Biochemist: The target is a LysR substrate-binding domain-containing protein from Actinomycetes: MLWLPVAEPDLTVGPTVLTGGRVLAVAADHPLAERGTASPEDLGDNHVVDFGPGVPEYWVTTMVPTRTPLGRRIPRGPAARTFHEILSLVASGQCVHPLGEIAARYNSPPGIVFLPVRDAPTIHYALTWRSTADGPTLRALAQTAADLGAISL

The starting design is a 66-residue minibinder: SEEIILYLPYLPGFPRFREMVRRLLKRAKEITDAPVIIFAVGGYLFSEEDREEARRFVEEISREIS

A model of the two together, with the target as the first chain:
């Protein structure tokens, strides 16, 4: 199950099975932390981590727009290659990092708070399989997932 | 016989998601003899206890549908 949109050439994207909100990881002493919430426009005032080439393209383009809703350019950097490296940079106050709500549900990293992001698009997670395995069996499983309906976080 | 590989987020302690997985695996058993392999996506973000719970969940369902 992968975050939509997916643009991997060897993967077939099936139905959405999970939806969730967005959060912003910030240092615990970050000015935004006192507000308790963030908006997509707040990204214009903060550096967002710059992902390395190992992060899927669809994740980057969905997670980090180049401009705020009002058209302001979103600053990028520093660069990071791993999730631990990202959390370290965020905890030091050097950048902020957008995430899905799942990360906040299962993580309590020291020195970081997760702020819900208001007015952000919902994240969709889809059942996904290798395209070489696409066929009647996987399509039947995909139909079962679709009939069950997506779970909202 | 081909393997069926599903990529799923790891959501320990979330009953609605666990029920969805259970229903998918039961359906798979009805329509194929192929082994079904589940890759838990996001396991890097979870504790060893959470990963162990996910393994027990898969074992439990495998017994239920066998």
């Amino acid at each position: 199950m992968l975050w939509l949109p997916v643009a991997e050439p060897d993967l077939t994207v099936g139905p959405t099975v999970l939806t969730g909100g967005r959060v912003l990881a910030v240092a615990a002493d970050h000015p935004l932390a006192e507000r308790g919430t963030a908006s997509p426009e707040d990204l214009g005032d903060n550096h967002v981590v710059d992902f390395g080439p190992g992060v899927p393209e669809y994740w980057v383009t969905t997670m980090v727009p180049t401009r705020t809703p009002l058209g302001r350019r979103i600053p990028r950097g520093p660069a990071a290659r791993t999730f631990h490296e990202i959390l370290s940079l965020v905890a030091s106050g050097q950048c902020v990092h957008p995430l899905g709500e799942i990360a906040a549900r299962y993580n309590s990293p020291p020195g970081i708070v997760f702020l819900p992001v208001r007015d952000a698009p919902t994240i969709h997670y889809a059942l996904t399989w290798r395209s070489t395995a696409d066929g009647p069996t996987l399509r039947a499983l995909a139909q079962t997932a679709a009939d069950l309906g997506a779970i909202s976080l | 016989s081909e393997e069926i590989i599903l990529y799923l987020p790891y959501l320990p302690g979330f009953p609605r998601f666990r029920e969805m997985v259970r229903r998918l695996l039961k359906r798979a058993k009805e329509i194929t003899d192929a082994p079904v392999i589940i890759f838990a996506v996001g396991g890097y973000l979870f504790s060893e206890e959470d990963r162990e719970e996910a393994r027990r969940f898969v074992e439990e369902i495998s017994r239920e549908i066998s």

Where does it sit?

Structural biologist: Its first strand and helix lie against a largely hydrophobic target surface including Leu127, Leu138, Leu141 and Leu148, while its loops reach the target's Phe83 and Tyr106. All structures and binding changes here are computed predictions, not laboratory measurements.

Biochemist: Binder Leu11 touches target Leu18, Ile102 and Tyr106. Would the L11I variant bind more weakly than the start, or more strongly?

Structural biologist: Probably neither; they are predicted to be roughly equal, so the start remains the current lead. Isoleucine loses Tyr106, while binder Tyr7 gains target Trp129, perhaps compensating.

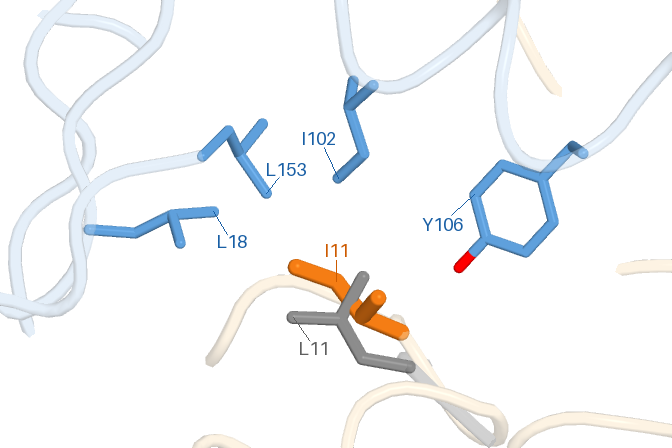
L11I, old side chain gray and new orange, with target Leu18, Ile102, Tyr106 and Leu153 in blue. The close-ups each come from a single predicted structure, whose polar contacts are dashed; some don't hold up in repeat predictions, and the text doesn't count them.

Biochemist: Binder Leu6 rests on target Leu127, and binder Arg27 on target Leu141 and Thr144. Is the variant with L6F and R27Q worse at binding?

Structural biologist: Yes, it is predicted to be worse. It has no reliable placement on the target, and neither replacement can be blamed alone.

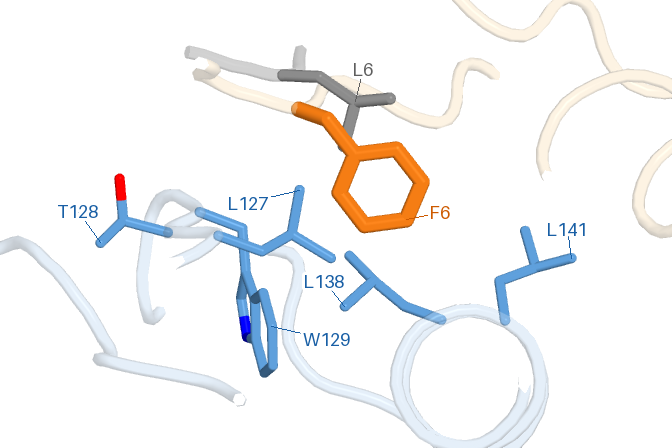
L6F beside target Leu127, Trp129, Leu138 and Leu141.

Biochemist: Does L6W, at that same contact with target Leu127, hurt or help?

Structural biologist: It hurts predicted binding and leaves the docking uncertain. Tryptophan may be too bulky for this strand position.

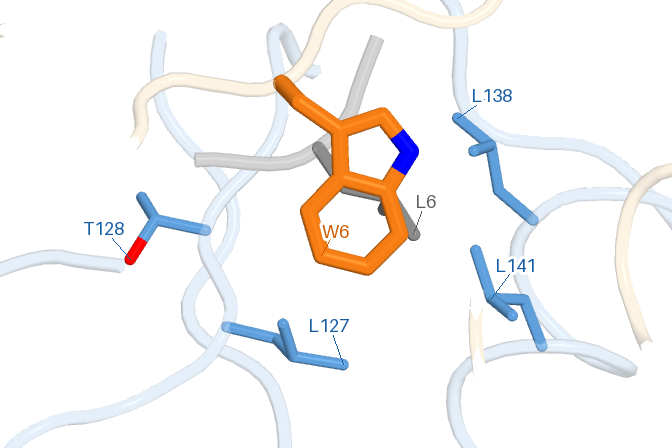
L6W beside target Leu127, Leu138 and Leu141.

Biochemist: Binder Arg27 and Ala28 share target Leu141. Would R27N with A28R bind more weakly or more strongly?

Structural biologist: Far more weakly, the prediction says, with no dependable arrangement. Asparagine suits helices poorly, and arginine may not fit alanine's space; either could contribute.

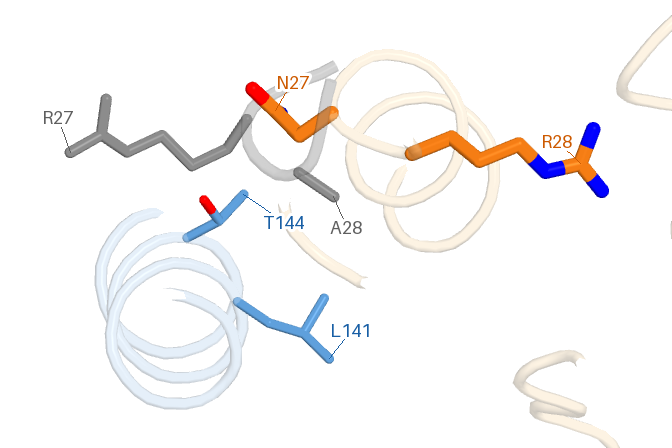
R27N and A28R with target Leu141 and Thr144.

Biochemist: Is R27T alone, opposite target Leu141 and Thr144, worse than the current lead?

Structural biologist: Yes, modelled binding is worse. Its contacts are uncertain, but threonine probably lacks the reach of arginine's long hydrocarbon stem.

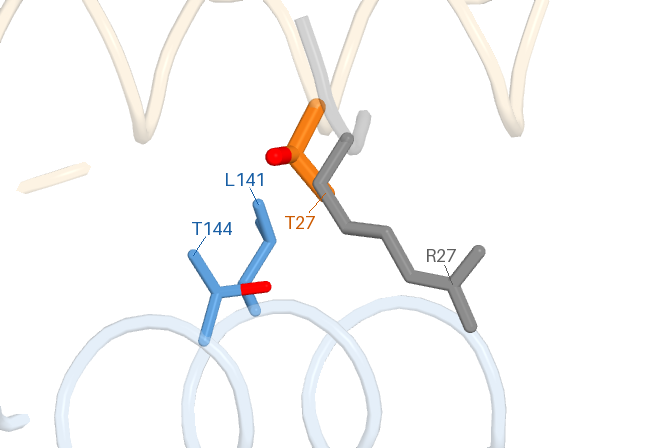
R27T with target Leu141 and Thr144.

Biochemist: Binder Pro9 meets target Met1 and Leu18, while binder Phe46 has no consistent partner. Do P9R and F46L together hurt or help?

Structural biologist: They are predicted to hurt, and no clear binding mode emerges. A charge in proline's hydrophobic surroundings could be costly, though F46L may matter too.

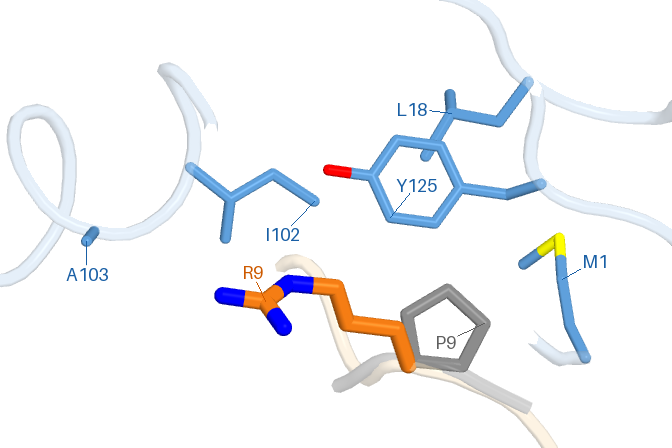
P9R laid onto the earlier design's pose, with target Met1, Leu18, Ile102 and Tyr125.

Biochemist: Tyr44, in a binder loop, leans on target Phe83. Would Y44F weaken binding or strengthen it?

Structural biologist: It is expected to strengthen it, and becomes the current lead. Phe44 lies against target Tyr106 instead, while binder Arg27 loses target Thr144 and binder Ala28 loses target Leu141. Without the hydroxyl, the ring may be easier to bury.

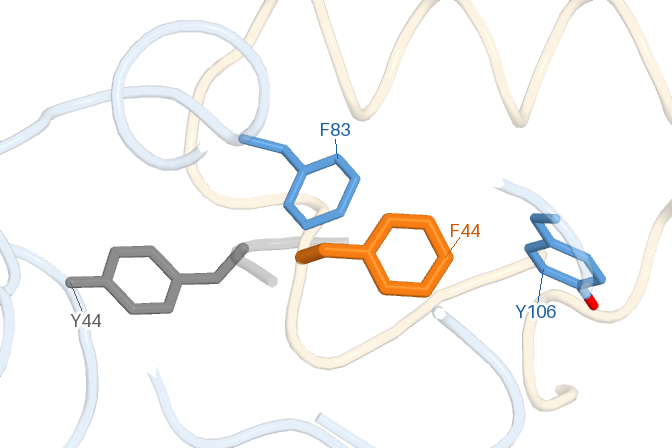
Y44F, with the old binder laid onto the new pose, near target Phe83 and Tyr106.

Biochemist: F44H changes that partner of target Tyr106, and D50E a residue in the binder's second helix with no stable contact. Is the combination worse?

Structural biologist: Yes, its computed binding is worse. His44 only grazes target Trp59, and Glu50 target Tyr106. Losing the hydrophobic ring is a plausible cause, though not isolated here.

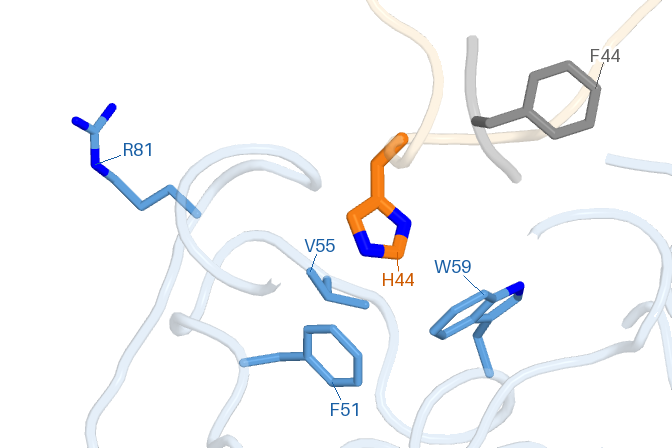
F44H, with the old binder laid onto the new pose, near target Phe51, Val55, Trp59 and Arg81.

Biochemist: Binder Leu11 now touches target Leu18 and Ile102. Does L11A hurt or help?

Structural biologist: It helps greatly in the prediction, joining Y44F in the current lead. Ala11 keeps only Leu18, but binder Phe17, Arg27 and Ala28 pick up target Ile151, Thr144 and Leu141, respectively. Since the equally bulky isoleucine changes little, a smaller side chain may be what lets the helix settle.

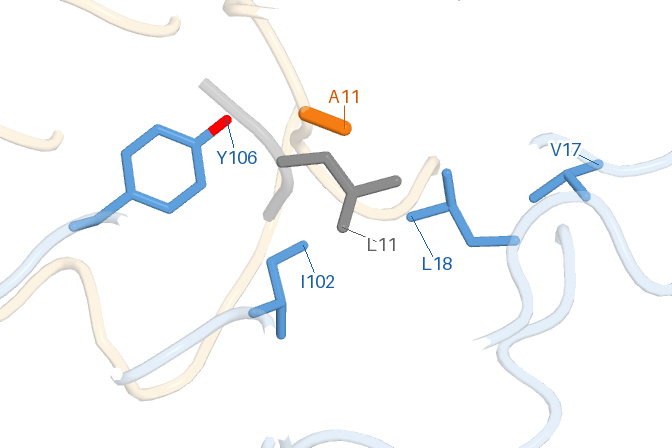
L11A with target Val17, Leu18, Ile102 and Tyr106.

Biochemist: Binder Pro9 now nestles among target Val17, Leu18, Tyr125 and Ala126. Would P9M bind more weakly or more strongly?

Structural biologist: More weakly, as modelled. Methionine reaches target Ile102 but gives up Val17 and Ala126, and binder Phe17 loses target Ile151. Proline's compact ring seems to fit better than a long chain.

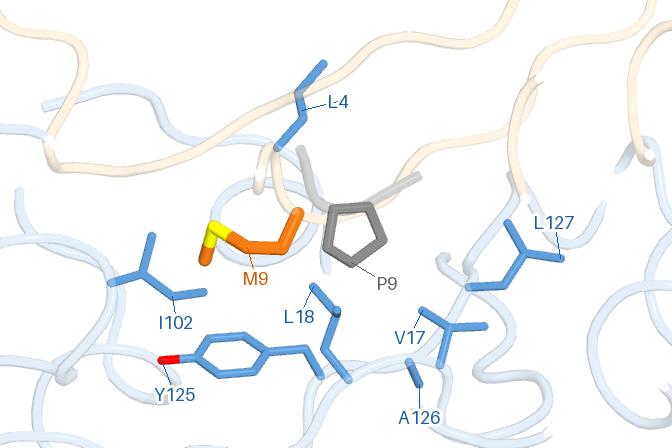
P9M among target Val17, Leu18, Ile102, Tyr125 and Ala126.

Biochemist: Binder Ile4 contacts target Thr137 and Leu138, and binder Arg23 target Leu148. Is I4T with R23Q worse?

Structural biologist: No, it is predicted to be about equivalent, and is not carried forward. Thr4 keeps Leu138 and Gln23 keeps Leu148, which may be packing enough.

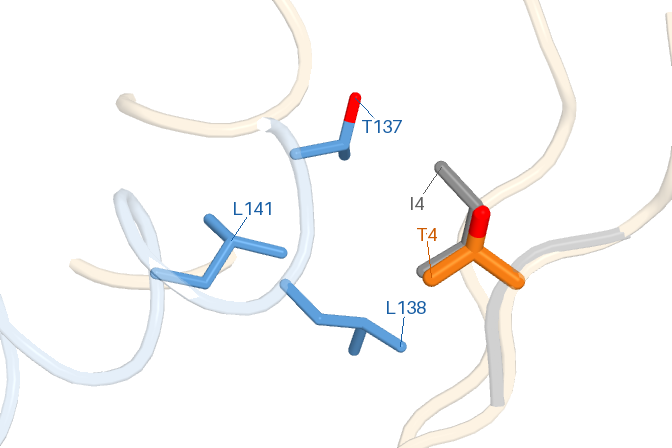
I4T with target Thr137, Leu138 and Leu141.

Biochemist: Binder Arg16 touches target Ile151 and hydrogen-bonds to the backbone of Leu148, Gly149 and Ala150. Binder Gly43 shares a backbone hydrogen bond with target Leu2. Do R16A and G43E together hurt or help?

Structural biologist: They help predicted binding, and both enter the current lead. Ala16 retains only Ile151. Glu43 keeps the Leu2 bond, lies against target Trp3, and hydrogen-bonds to the target's Trp59 and Leu4 backbone; binder Val41 also gains Leu4. These additions may outweigh arginine's lost bonds, but neither replacement earns separate credit.

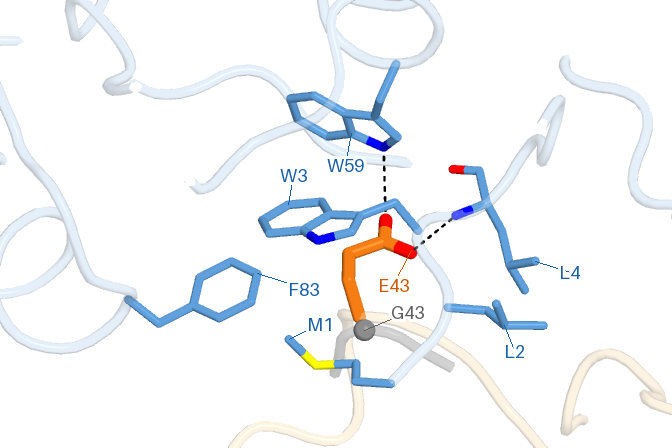
G43E with target Leu2, Trp3, Leu4 and Trp59.

Biochemist: Binder Leu6 now sits among target Leu127, Trp129, Leu138 and Leu141. Would L6I be weaker or stronger?

Structural biologist: Weaker, by prediction. Isoleucine holds only Leu127. Together with the tryptophan result, that suggests the pocket selects leucine's shape as well as its hydrophobicity.

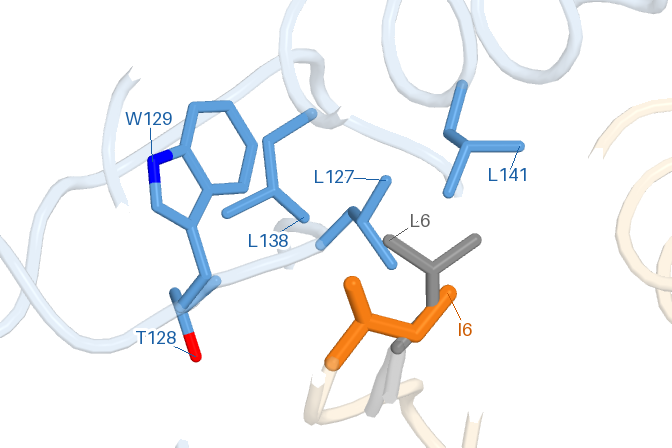
L6I among target Leu127, Trp129, Leu138 and Leu141.

Biochemist: Binder Leu45 just brushes target Met1. Is the L45P variant worse?

Structural biologist: Yes, it is expected to bind worse. Pro45 has no lasting partner. Despite some gains elsewhere, binder Tyr7 loses target Leu11, and binder Pro9 loses target Leu4 and Ala126. Proline may constrain the loop and shift the strand's seating.

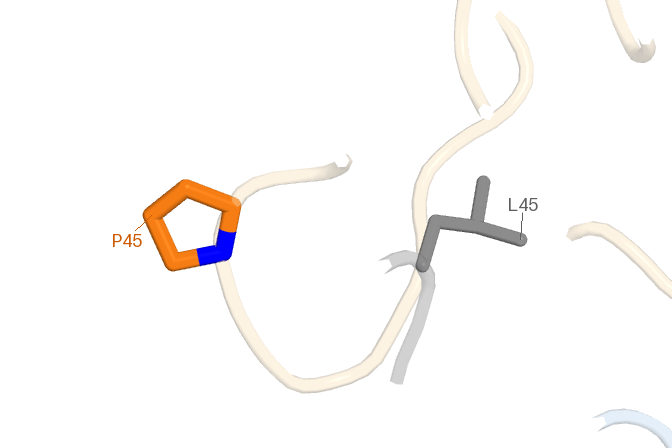
L45P, with the old binder laid onto the new pose and no target residue close enough to draw.

Biochemist: Binder Tyr7 contacts target Leu2, Leu11 and Thr128, pairing backbones with Thr128 and hydrogen-bonding to Arg130. Binder Met20 covers target Val17 and Leu148. Does Y7K with M20R hurt or help?

Structural biologist: It hurts badly in the prediction. Lys7 merely skims the target, and binder Ala11 and Leu24 lose contacts, although Arg20 touches target Leu148 and Ile151 and bonds to the nearby backbone. Two new charges probably suit this hydrophobic surface poorly, but their effects cannot be separated.

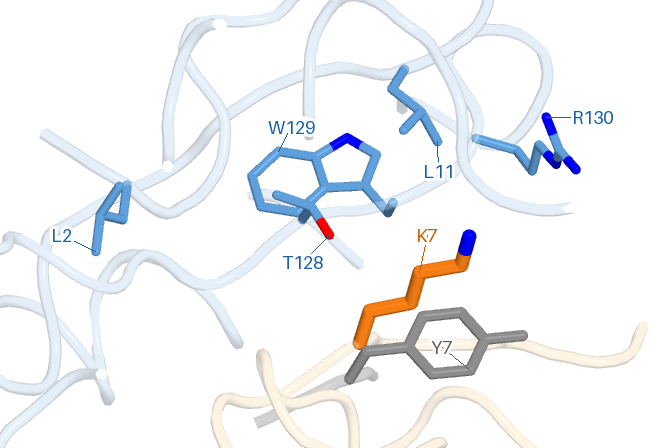
Y7K with target Leu2, Leu11, Thr128 and Arg130.

Biochemist: Ser62, in the binder's second helix, makes no persistent target contact. Would S62L bind more weakly or more strongly?

Structural biologist: Far more weakly, as computed. Leu62 finds no partner either. Elsewhere, binder Leu6 loses target Trp129, binder Pro9 trades contacts and binder Phe44 gains some. The contacts do not explain so large a drop.

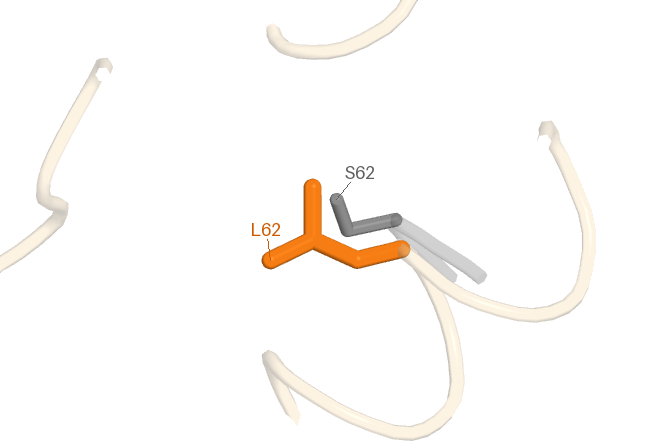
S62L, with no target residue close enough to draw.

Biochemist: Which design comes out best overall?

Structural biologist: The one carrying L11A, R16A, G43E and Y44F, predicted to bind far better than the start, with a confidently modelled interface: SEEIILYLPYAPGFPAFREMVRRLLKRAKEITDAPVIIFAVGEFLFSEEDREEARRFVEEISREIS

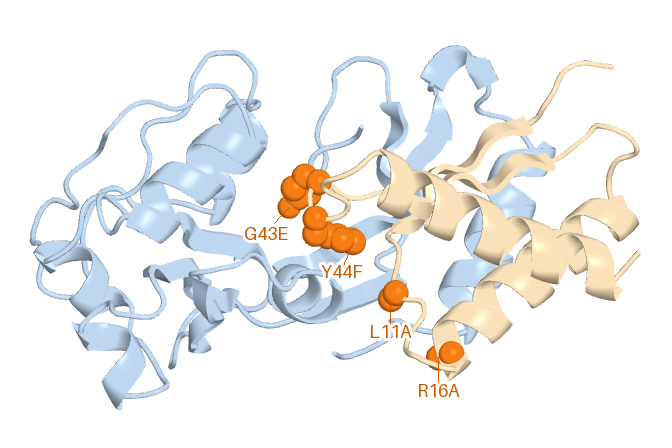
The final complex, target pale blue and binder pale orange, with side chains that differ from the start as orange spheres.

Biochemist: So what does this target want from a binder?

Structural biologist: The predictions favor a closely fitted binder strand: Leu6 in the pocket around target Leu127, Tyr7 bonding to target Thr128 and Arg130, and compact Pro9 against target Tyr125, followed by a small alanine at loop position 11. Along the binder's helix, Met20, Leu24, long Arg27 and small Ala28 cover the target's Leu141, Thr144 and Leu148. In the later loop, they favor hydrophobic Phe44 against target Tyr106, and Glu43 bonding to target Trp59, a gain seen only alongside Ala16.

Binder positions 4 and 23 appear to tolerate neutral polar residues. The predictions discourage aromatic or beta-branched residues at 6, long chains at 9, shorter ones at 27, paired positive charges at 7 and 20, proline at 45 and, for unclear reasons, leucine at 62.